User: The target is a thioredoxin domain-containing protein from Candidatus Kryptonia.

Target sequence: MKIQFLYFSDCPNHKKARENLLEAIEKARIKDYHIEEIEIKTEEEALKYKFPGSPTIRVNGVDVDPSYMDSGNYGMTCRIYKINGQFYGAPTVEMIKEALEDASFYEGIKEVGGCC

Starting nanobody, numbered sequentially: QVQLVETGGGLVQAGGSLRLSCAASGRTSRIETMAWFRQAPGTEREFVALILYNGATDYADSVKGRFVISRDNDKNMAYLQMNSLKSEDTAIYYCGANPLRGNYDEDTGEVKFYWGQGTQVTVSS

Here is the predicted structure of the unmutated complex.
């Protein structure tokens, strides 16, 4: 399982997001994973990584926010997560945990010869 | 910190249009998020629209297709173009903002907006 953690240092929420990611990994009982941490330092890098704002977490290339739609709005900016009518500066433990569980389920299907 | 002043409220007939403006002033960092919320008497404050520094937007379902949020980053202004107004849109409209190094709840990560005083919008039937 490949996890990408992308952030822009001027946004303060990457610390909270890192804590939430580690807690979600533990709660989802993920054993075999790799975290690639990527600091976005330029607008060119933001475009290269299709970075919509800080922090961003991807599991096997898929954003952890199930409502995320790539609109082409990339940049060195702070990201807002809308969850149950409330606004957060980082993905929650539960959001990340569900994405990890979905990725684990998908990997299990591929290993059994692509059933379904 | 961040001070916000809303303008453009008033009385308008149903089906009409109104444009709200929000001027932000601050000293420490650029304004990342600008948002509009509204509150009718006897209700909770509800989300209307937001816009990020990079121009990305989000809207409440109740206003999608009728309201357009925009911003002028050079002037620290946000605008809410309200079209096809309904009596249900009657409320006090509040501008909210969160600067680049803004405030978030330490436990939940929830955004702590700075708020303006509000501007009244009244839609007559």
């Amino acid at each position: 399982m490949k996890i990408q953690f992308l952030y822009f240092s001027d946004c303060p929420n990457h610390k909270k997001a890192r804590e939430n990611l580690l807690e979600a990994i533990e709660k989802a009982r993920i054993k075999d994973y790799h975290i690639e941490e990527i600091e976005i330092k330029t607008e060119e890098e933001a475009l290269k990584y299709k970075f919509p704002g800080s922090p961003t977490i991807r599991v096997n290339g898929v954003d952890v926010d199930p409502s995320y739609m790539d609109s082409g709005n990339y940049g060195m900016t702070c990201r807002i997560y809308k969850i149950n009518g409330q606004f957060y500066g980082a993905p929650t433990v539960e959001m990340i945990k569900e994405a990890l569980e979905d990725a684990s389920f998908y990997e299990g299907i591929k290993e059994v010869g692509g059933c379904c | 910190q961040v001070q916000l002043v809303e303008t453009g409220g008033g009385l308008v007939q149903a089906g009409g249009s109104l444009r709200l403006s929000c001027a932000a002033s601050g000293r420490t960092s650029r304004i990342e998020t600008m948002a509009w919320f509204r509150q009718a008497p006897g209700t909770e404050r509800e989300f209307v629209a937001l816009i990020l520094y990079n121009g990305a937007t989000d809207y409440a379902d109740s206003v999608k297709g009728r309201f357009v949020i925009s911003r002028d980053n050079d002037k620290n202004m946000a605008y809410l173009q309200m079209n096809s107004l309904k009596s249900e849109d009657t409320a006090i409209y509040y501008c909210g903002a969160n600067p680049l190094r803004g405030n978030y709840d330490e436990d939940t990560g929830e955004v702590k907006f700075y708020w303006g005083q509000g501007t009244q919008v009244t839609v007559s039937s």

Model: All structures and binding outcomes here are predicted, not measured.

User: What happens with R30I/E110V?

Model: The pair is computed to be unfavorable. Originally, Arg30 in the binder's CDR1 hydrogen-bonds to the backbone of target Met76, and Glu110 in CDR3 rests against target Gln86 and Tyr88. Isoleucine cannot make that side-chain bond, but the variant cannot be placed reliably, and neither substitution can be singled out. The start remains the incumbent.

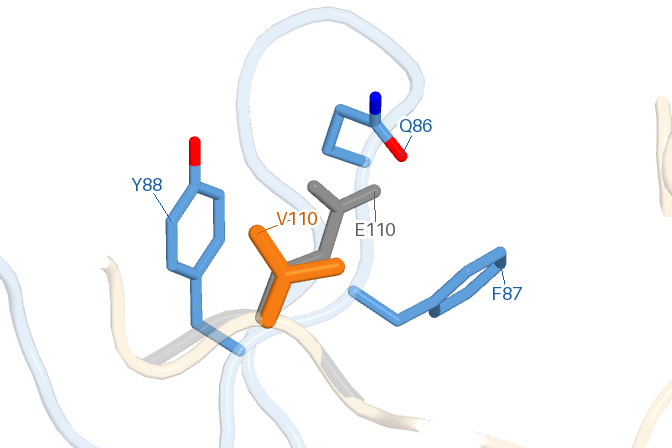
E110V near target Gln86, Phe87 and Tyr88, with the old side chain gray, the new one orange and target residues blue. Each close-up shows one of several predicted models, with close polar atoms joined by dashes; the description keeps to bonds found in a majority of the models.

User: And N54M/E110D?

Model: It comes out far behind in the prediction and is dropped. Asn54 in CDR2 hydrogen-bonds to the backbone of target Asn73 and touches target Thr77. Methionine lacks its amide, while aspartate shortens the binder's reach toward target Gln86 and Tyr88. Either could matter, as no dependable binding mode emerges.

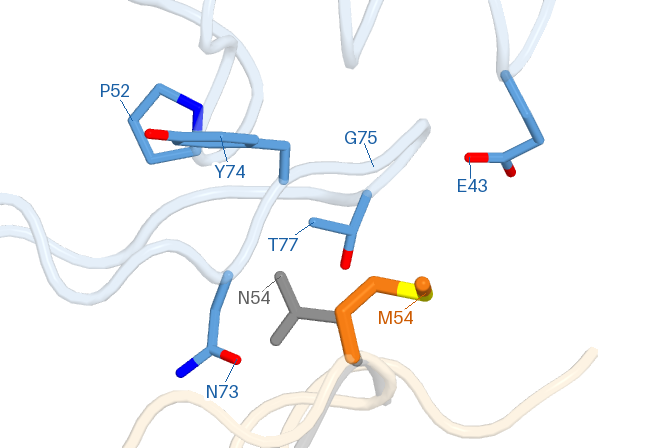
N54M with target Asn73, Tyr74, Gly75 and Thr77 among the residues drawn.

User: What does G109M do?

Model: It outperforms the start in silico and becomes the incumbent. Gly109 in CDR3 offers only a backbone hydrogen bond to target Gly89. Methionine keeps this and lays its flexible side chain against target Asn13, Lys16 and Ala90. The added packing apparently outweighs the losses: binder Arg101's salt bridge to target Asp10, binder Tyr104's contact with target Pro12, and binder Asp107's backbone bond to target Lys16.

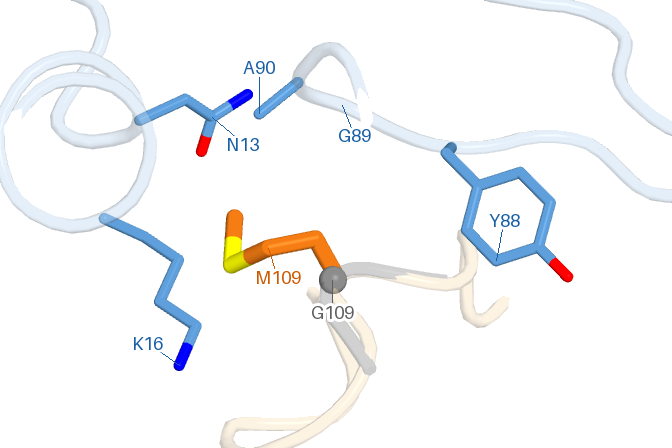
G109M beside target Asn13, Lys16, Gly89 and Ala90.

User: How does T33L fare?

Model: It is predicted to be severely damaging and is set aside. Thr33 in CDR1 only grazes target Ile80, whereas leucine sits firmly against it. However, binder Leu52 loses its own contact with Ile80, and binder Glu32 loses its hydrogen bond to the backbone of target Cys78. The two leucines may be competing for space.

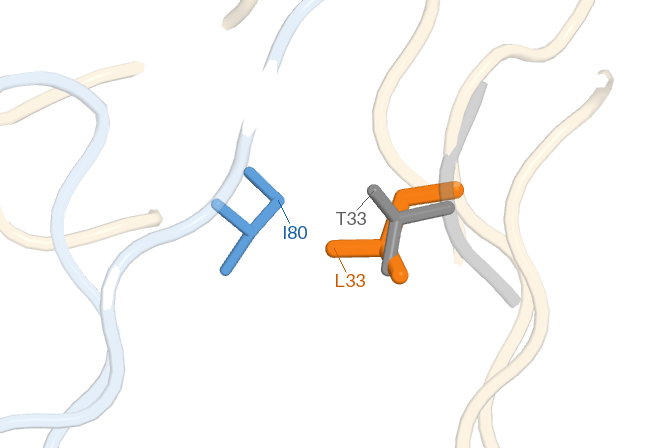
T33L next to target Ile80.

User: What about T33L/E110K?

Model: This underperforms the incumbent in silico, so it is not kept. Binder Leu33 again takes over target Ile80 from binder Leu52. Binder Glu110 touches only target Tyr88 in the incumbent, while lysine also lies along target Gln86 and hydrogen-bonds to it. Binder Arg101 regains its salt bridge too. The setback is smaller than with T33L alone, suggesting that lysine helps.

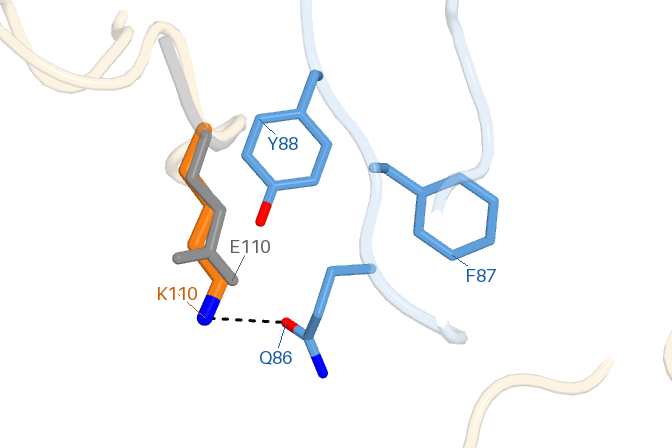
E110K with target Gln86, Phe87 and Tyr88.

User: And T33I?

Model: The prediction puts it behind, and Thr33 stays. Isoleucine also makes fuller contact with target Ile80, but binder framework residue Phe37 leaves target Phe87, and binder Tyr104 loses its hydrogen bond to target Asn13. Extra bulk in these surroundings may shift how the nanobody sits.

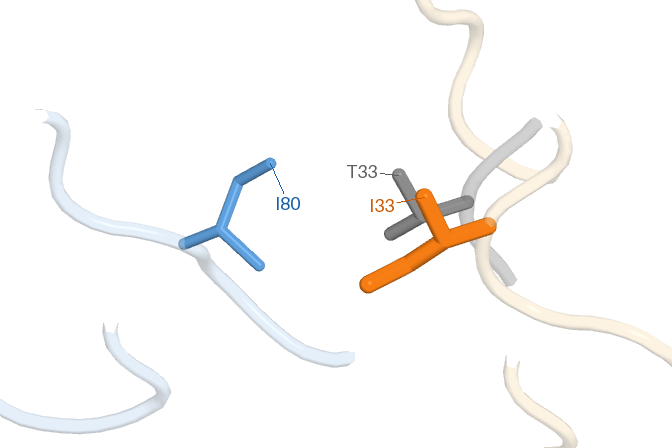
T33I beside target Ile80.

User: What is the effect of L52T?

Model: It is predicted to be tolerated, with no clear gain, and the incumbent stands. Leu52 in CDR2 leans on target Ile80, while the smaller threonine makes no lasting target contact. Binder Arg101's salt bridge to target Asp10 returns, possibly compensating.

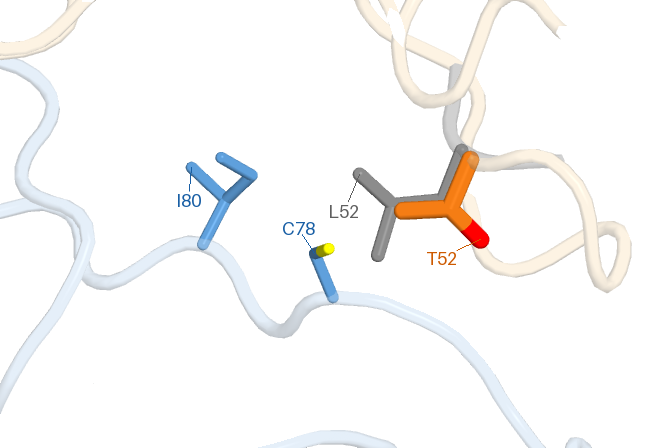
L52T near target Cys78 and Ile80.

User: What does T33L/L52T/E110K give?

Model: The combination is computed to be favorable and becomes the incumbent. On the binder, Leu33 covers target Ile80, Thr52 stays clear, and Lys110 bonds to target Gln86 while lying against Tyr88. Binder Asp58 also nestles against its salt-bridge partner, target Lys82. Binder Phe37 loses target Phe87, and binder Asn54 and Ala56 let go of target Asn73.

Only L52T separates this from the T33L/E110K trial, so a substitution that is neutral alone helps here. A plausible reading is that shrinking residue 52 makes room for Leu33.

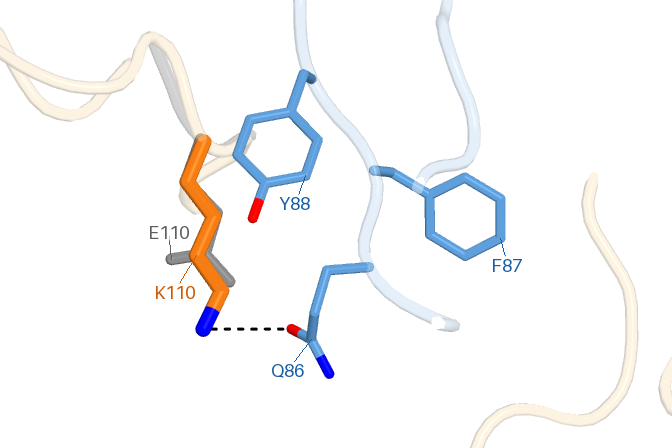
E110K alongside target Gln86, Phe87 and Tyr88.

User: How about V111N?

Model: It is computed to be strongly unfavorable and is discarded. Val111 in CDR3 forms a backbone hydrogen bond with target Phe87 and fits against Phe87 and Tyr88. With asparagine, the complex is too uncertain to read. A polar amide probably suits this aromatic patch poorly, and asparagine is less inclined than valine to adopt a strand-like shape.

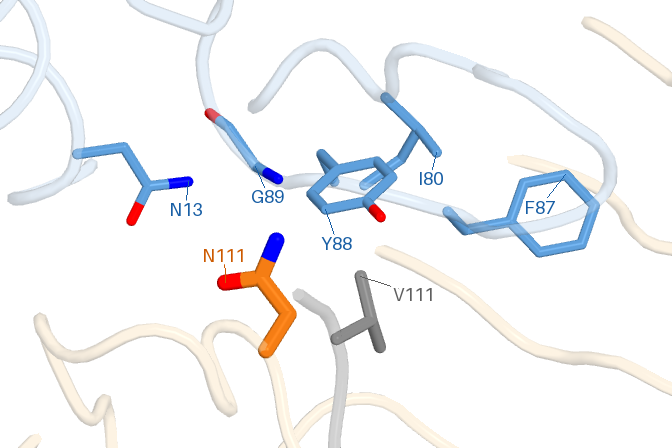
V111N laid onto the earlier design's pose, near target Ile80, Phe87 and Tyr88.

User: What happens with L33R/Y53F/D58K?

Model: It falls far behind in the prediction, leaving the incumbent in place. Arginine puts a charge where binder Leu33 meets hydrophobic target Ile80. Binder Tyr53, which only brushes target Thr77, loses its hydroxyl. Lysine replaces binder Asp58 and could repel target Lys82. The charge changes are the likelier causes, but no trustworthy pose results and none of the substitutions is isolated.

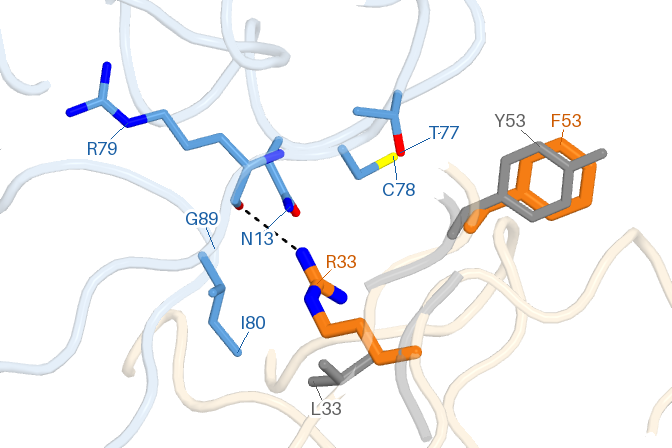
L33R and Y53F, with target Thr77, Cys78, Arg79 and Ile80 among the residues drawn.

User: And E32Y/E106W/K110F?

Model: It underperforms badly in silico and is not carried forward. Binder Glu32 hydrogen-bonds to target Thr77 and the Cys78 backbone, binder Lys110 bonds to target Gln86, and binder Glu106 just skims target Lys16. Bulky aromatics may break these bonds or crowd the interface, but the binder's placement is uncertain and the blame cannot be divided.

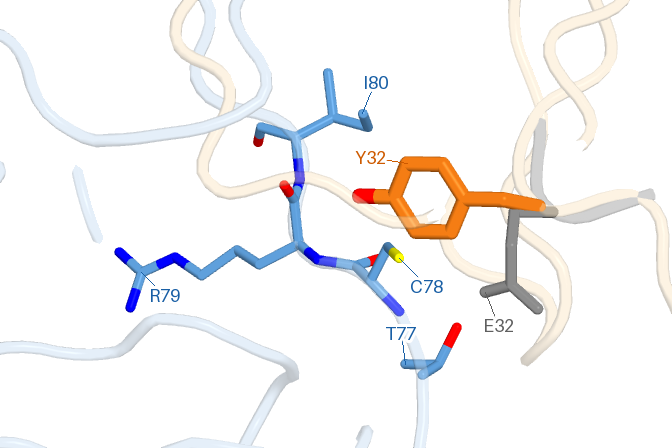
E32Y laid onto the earlier design's pose, near target Thr77, Cys78, Arg79 and Ile80.

User: What does M109N do?

Model: It is predicted to be damaging, so Met109 is retained. Asparagine keeps the backbone bond to target Gly89, still touches target Asn13 and Lys16, and adds a hydrogen bond to Asn13. Binder Tyr104 also regains target Pro12. Contact with target Ala90 disappears, however. Since methionine also beats glycine, a long nonpolar side chain seems more useful here than an extra polar bond.

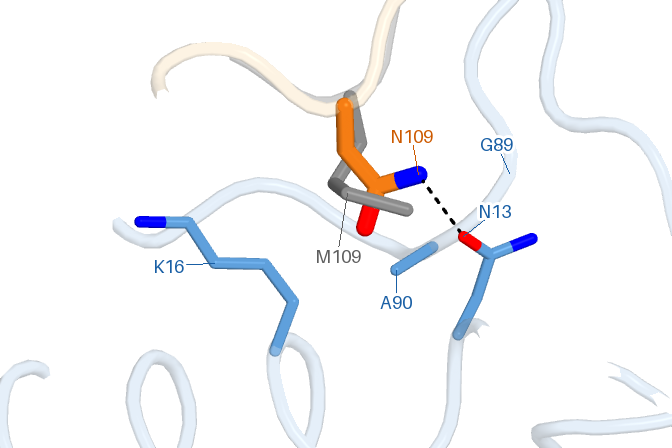
M109N among target Asn13, Lys16, Gly89 and Ala90.

User: How does G55F/R101D fare?

Model: It is predicted to be advantageous and takes over as the incumbent. In CDR2, Phe55 only grazes target Asn73, as glycine does. In CDR3, Arg101 by now merely brushes target Asp10 and Pro12, and aspartate brushes just Pro12. Binder Ala56 regains contact with target Asn73. These small shifts do not really explain the gain, and neither substitution can be credited alone.

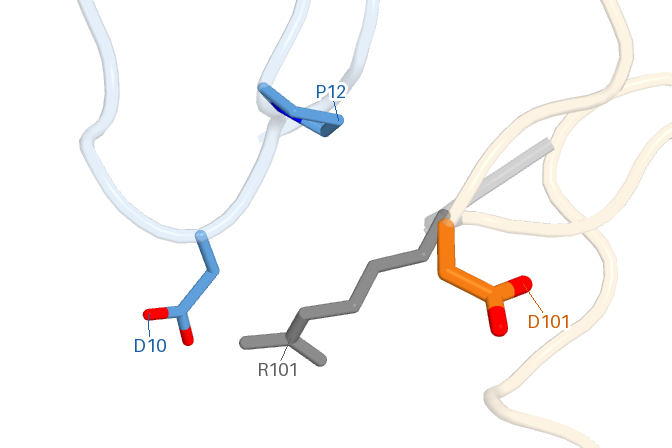
R101D near target Asp10 and Pro12.

User: What about A56H?

Model: It comes out about level in the prediction, and Ala56 is kept. This CDR2 alanine sits against target Asn73, whereas histidine only skims Asn73 and Ser71. The snugger contact appears to contribute little.

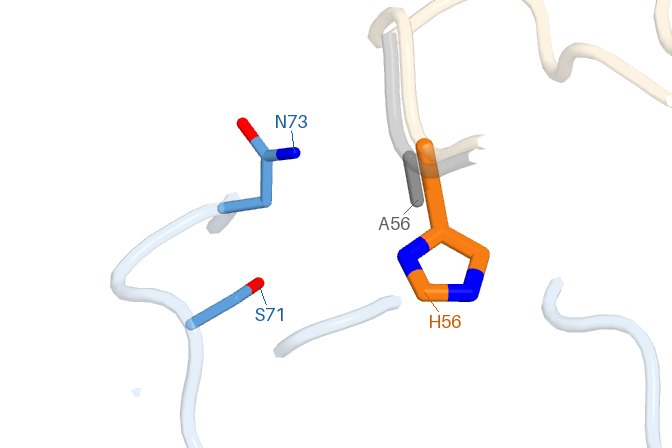
A56H near target Ser71 and Asn73.

User: And F55H?

Model: It is computed to be roughly neutral, so Phe55 stays. Either ring makes only glancing contact with target Asn73. Binder Ala56 loses its contact with that residue at no evident cost, again suggesting a forgiving edge of the interface.

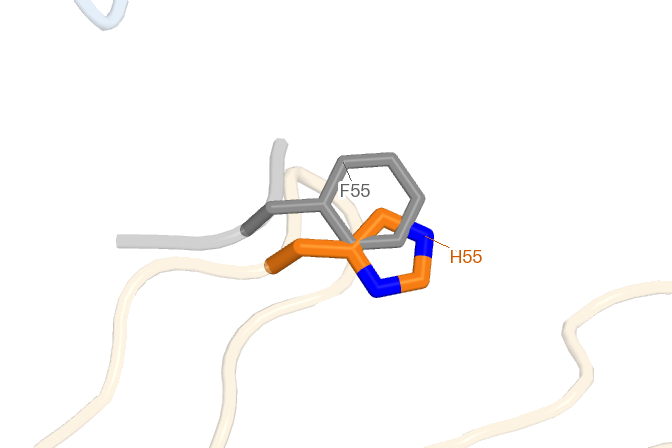
F55H, with no target residue close enough to be drawn.

User: Which design is best overall?

Model: The one carrying T33L/L52T/G55F/R101D/G109M/E110K. It comes out far ahead of the start in the prediction, with a confidently modelled interface.

Final sequence: QVQLVETGGGLVQAGGSLRLSCAASGRTSRIELMAWFRQAPGTEREFVALITYNFATDYADSVKGRFVISRDNDKNMAYLQMNSLKSEDTAIYYCGANPLDGNYDEDTMKVKFYWGQGTQVTVSS

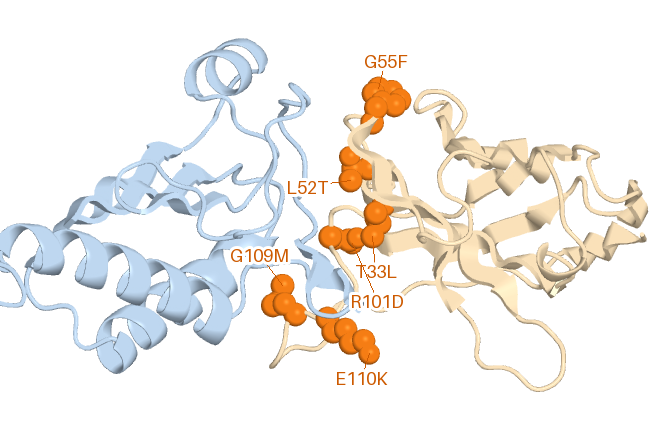
The whole final complex, with the target pale blue, the binder pale orange and side chains that differ from the start as orange spheres.

User: What does this target want from a binder?

Model: The predictions favor a CDR3 that runs along target residues 86 to 90, with backbone bonds to Phe87 and Gly89. On the binder, that means a long nonpolar side chain such as methionine at 109, hydrophobic valine at 111, and probably lysine at 110 to reach target Gln86. For target Ile80, they favor binder Leu33 paired with a small residue at 52.

Other modelled contacts persist, though their individual value is untested. Binder Phe47 and Leu50 meet target Phe87, binder Arg30 and Glu32 hydrogen-bond to target residues 76 to 78, and binder Asp58 pairs with target Lys82. Binder Leu100 and Tyr104 cover target Asp10 and Asn13, respectively. Binder positions 55 and 56 tolerate histidine, and a salt bridge from 101 appears dispensable.

The predictions argue against enlarging binder residue 33 while Leu52 remains, and against asparagine at 109 or 111. Less certainly, because the evidence comes from combined substitutions, they discourage positive charges facing target Ile80 or Lys82 and aromatics at binder positions 32, 106 and 110.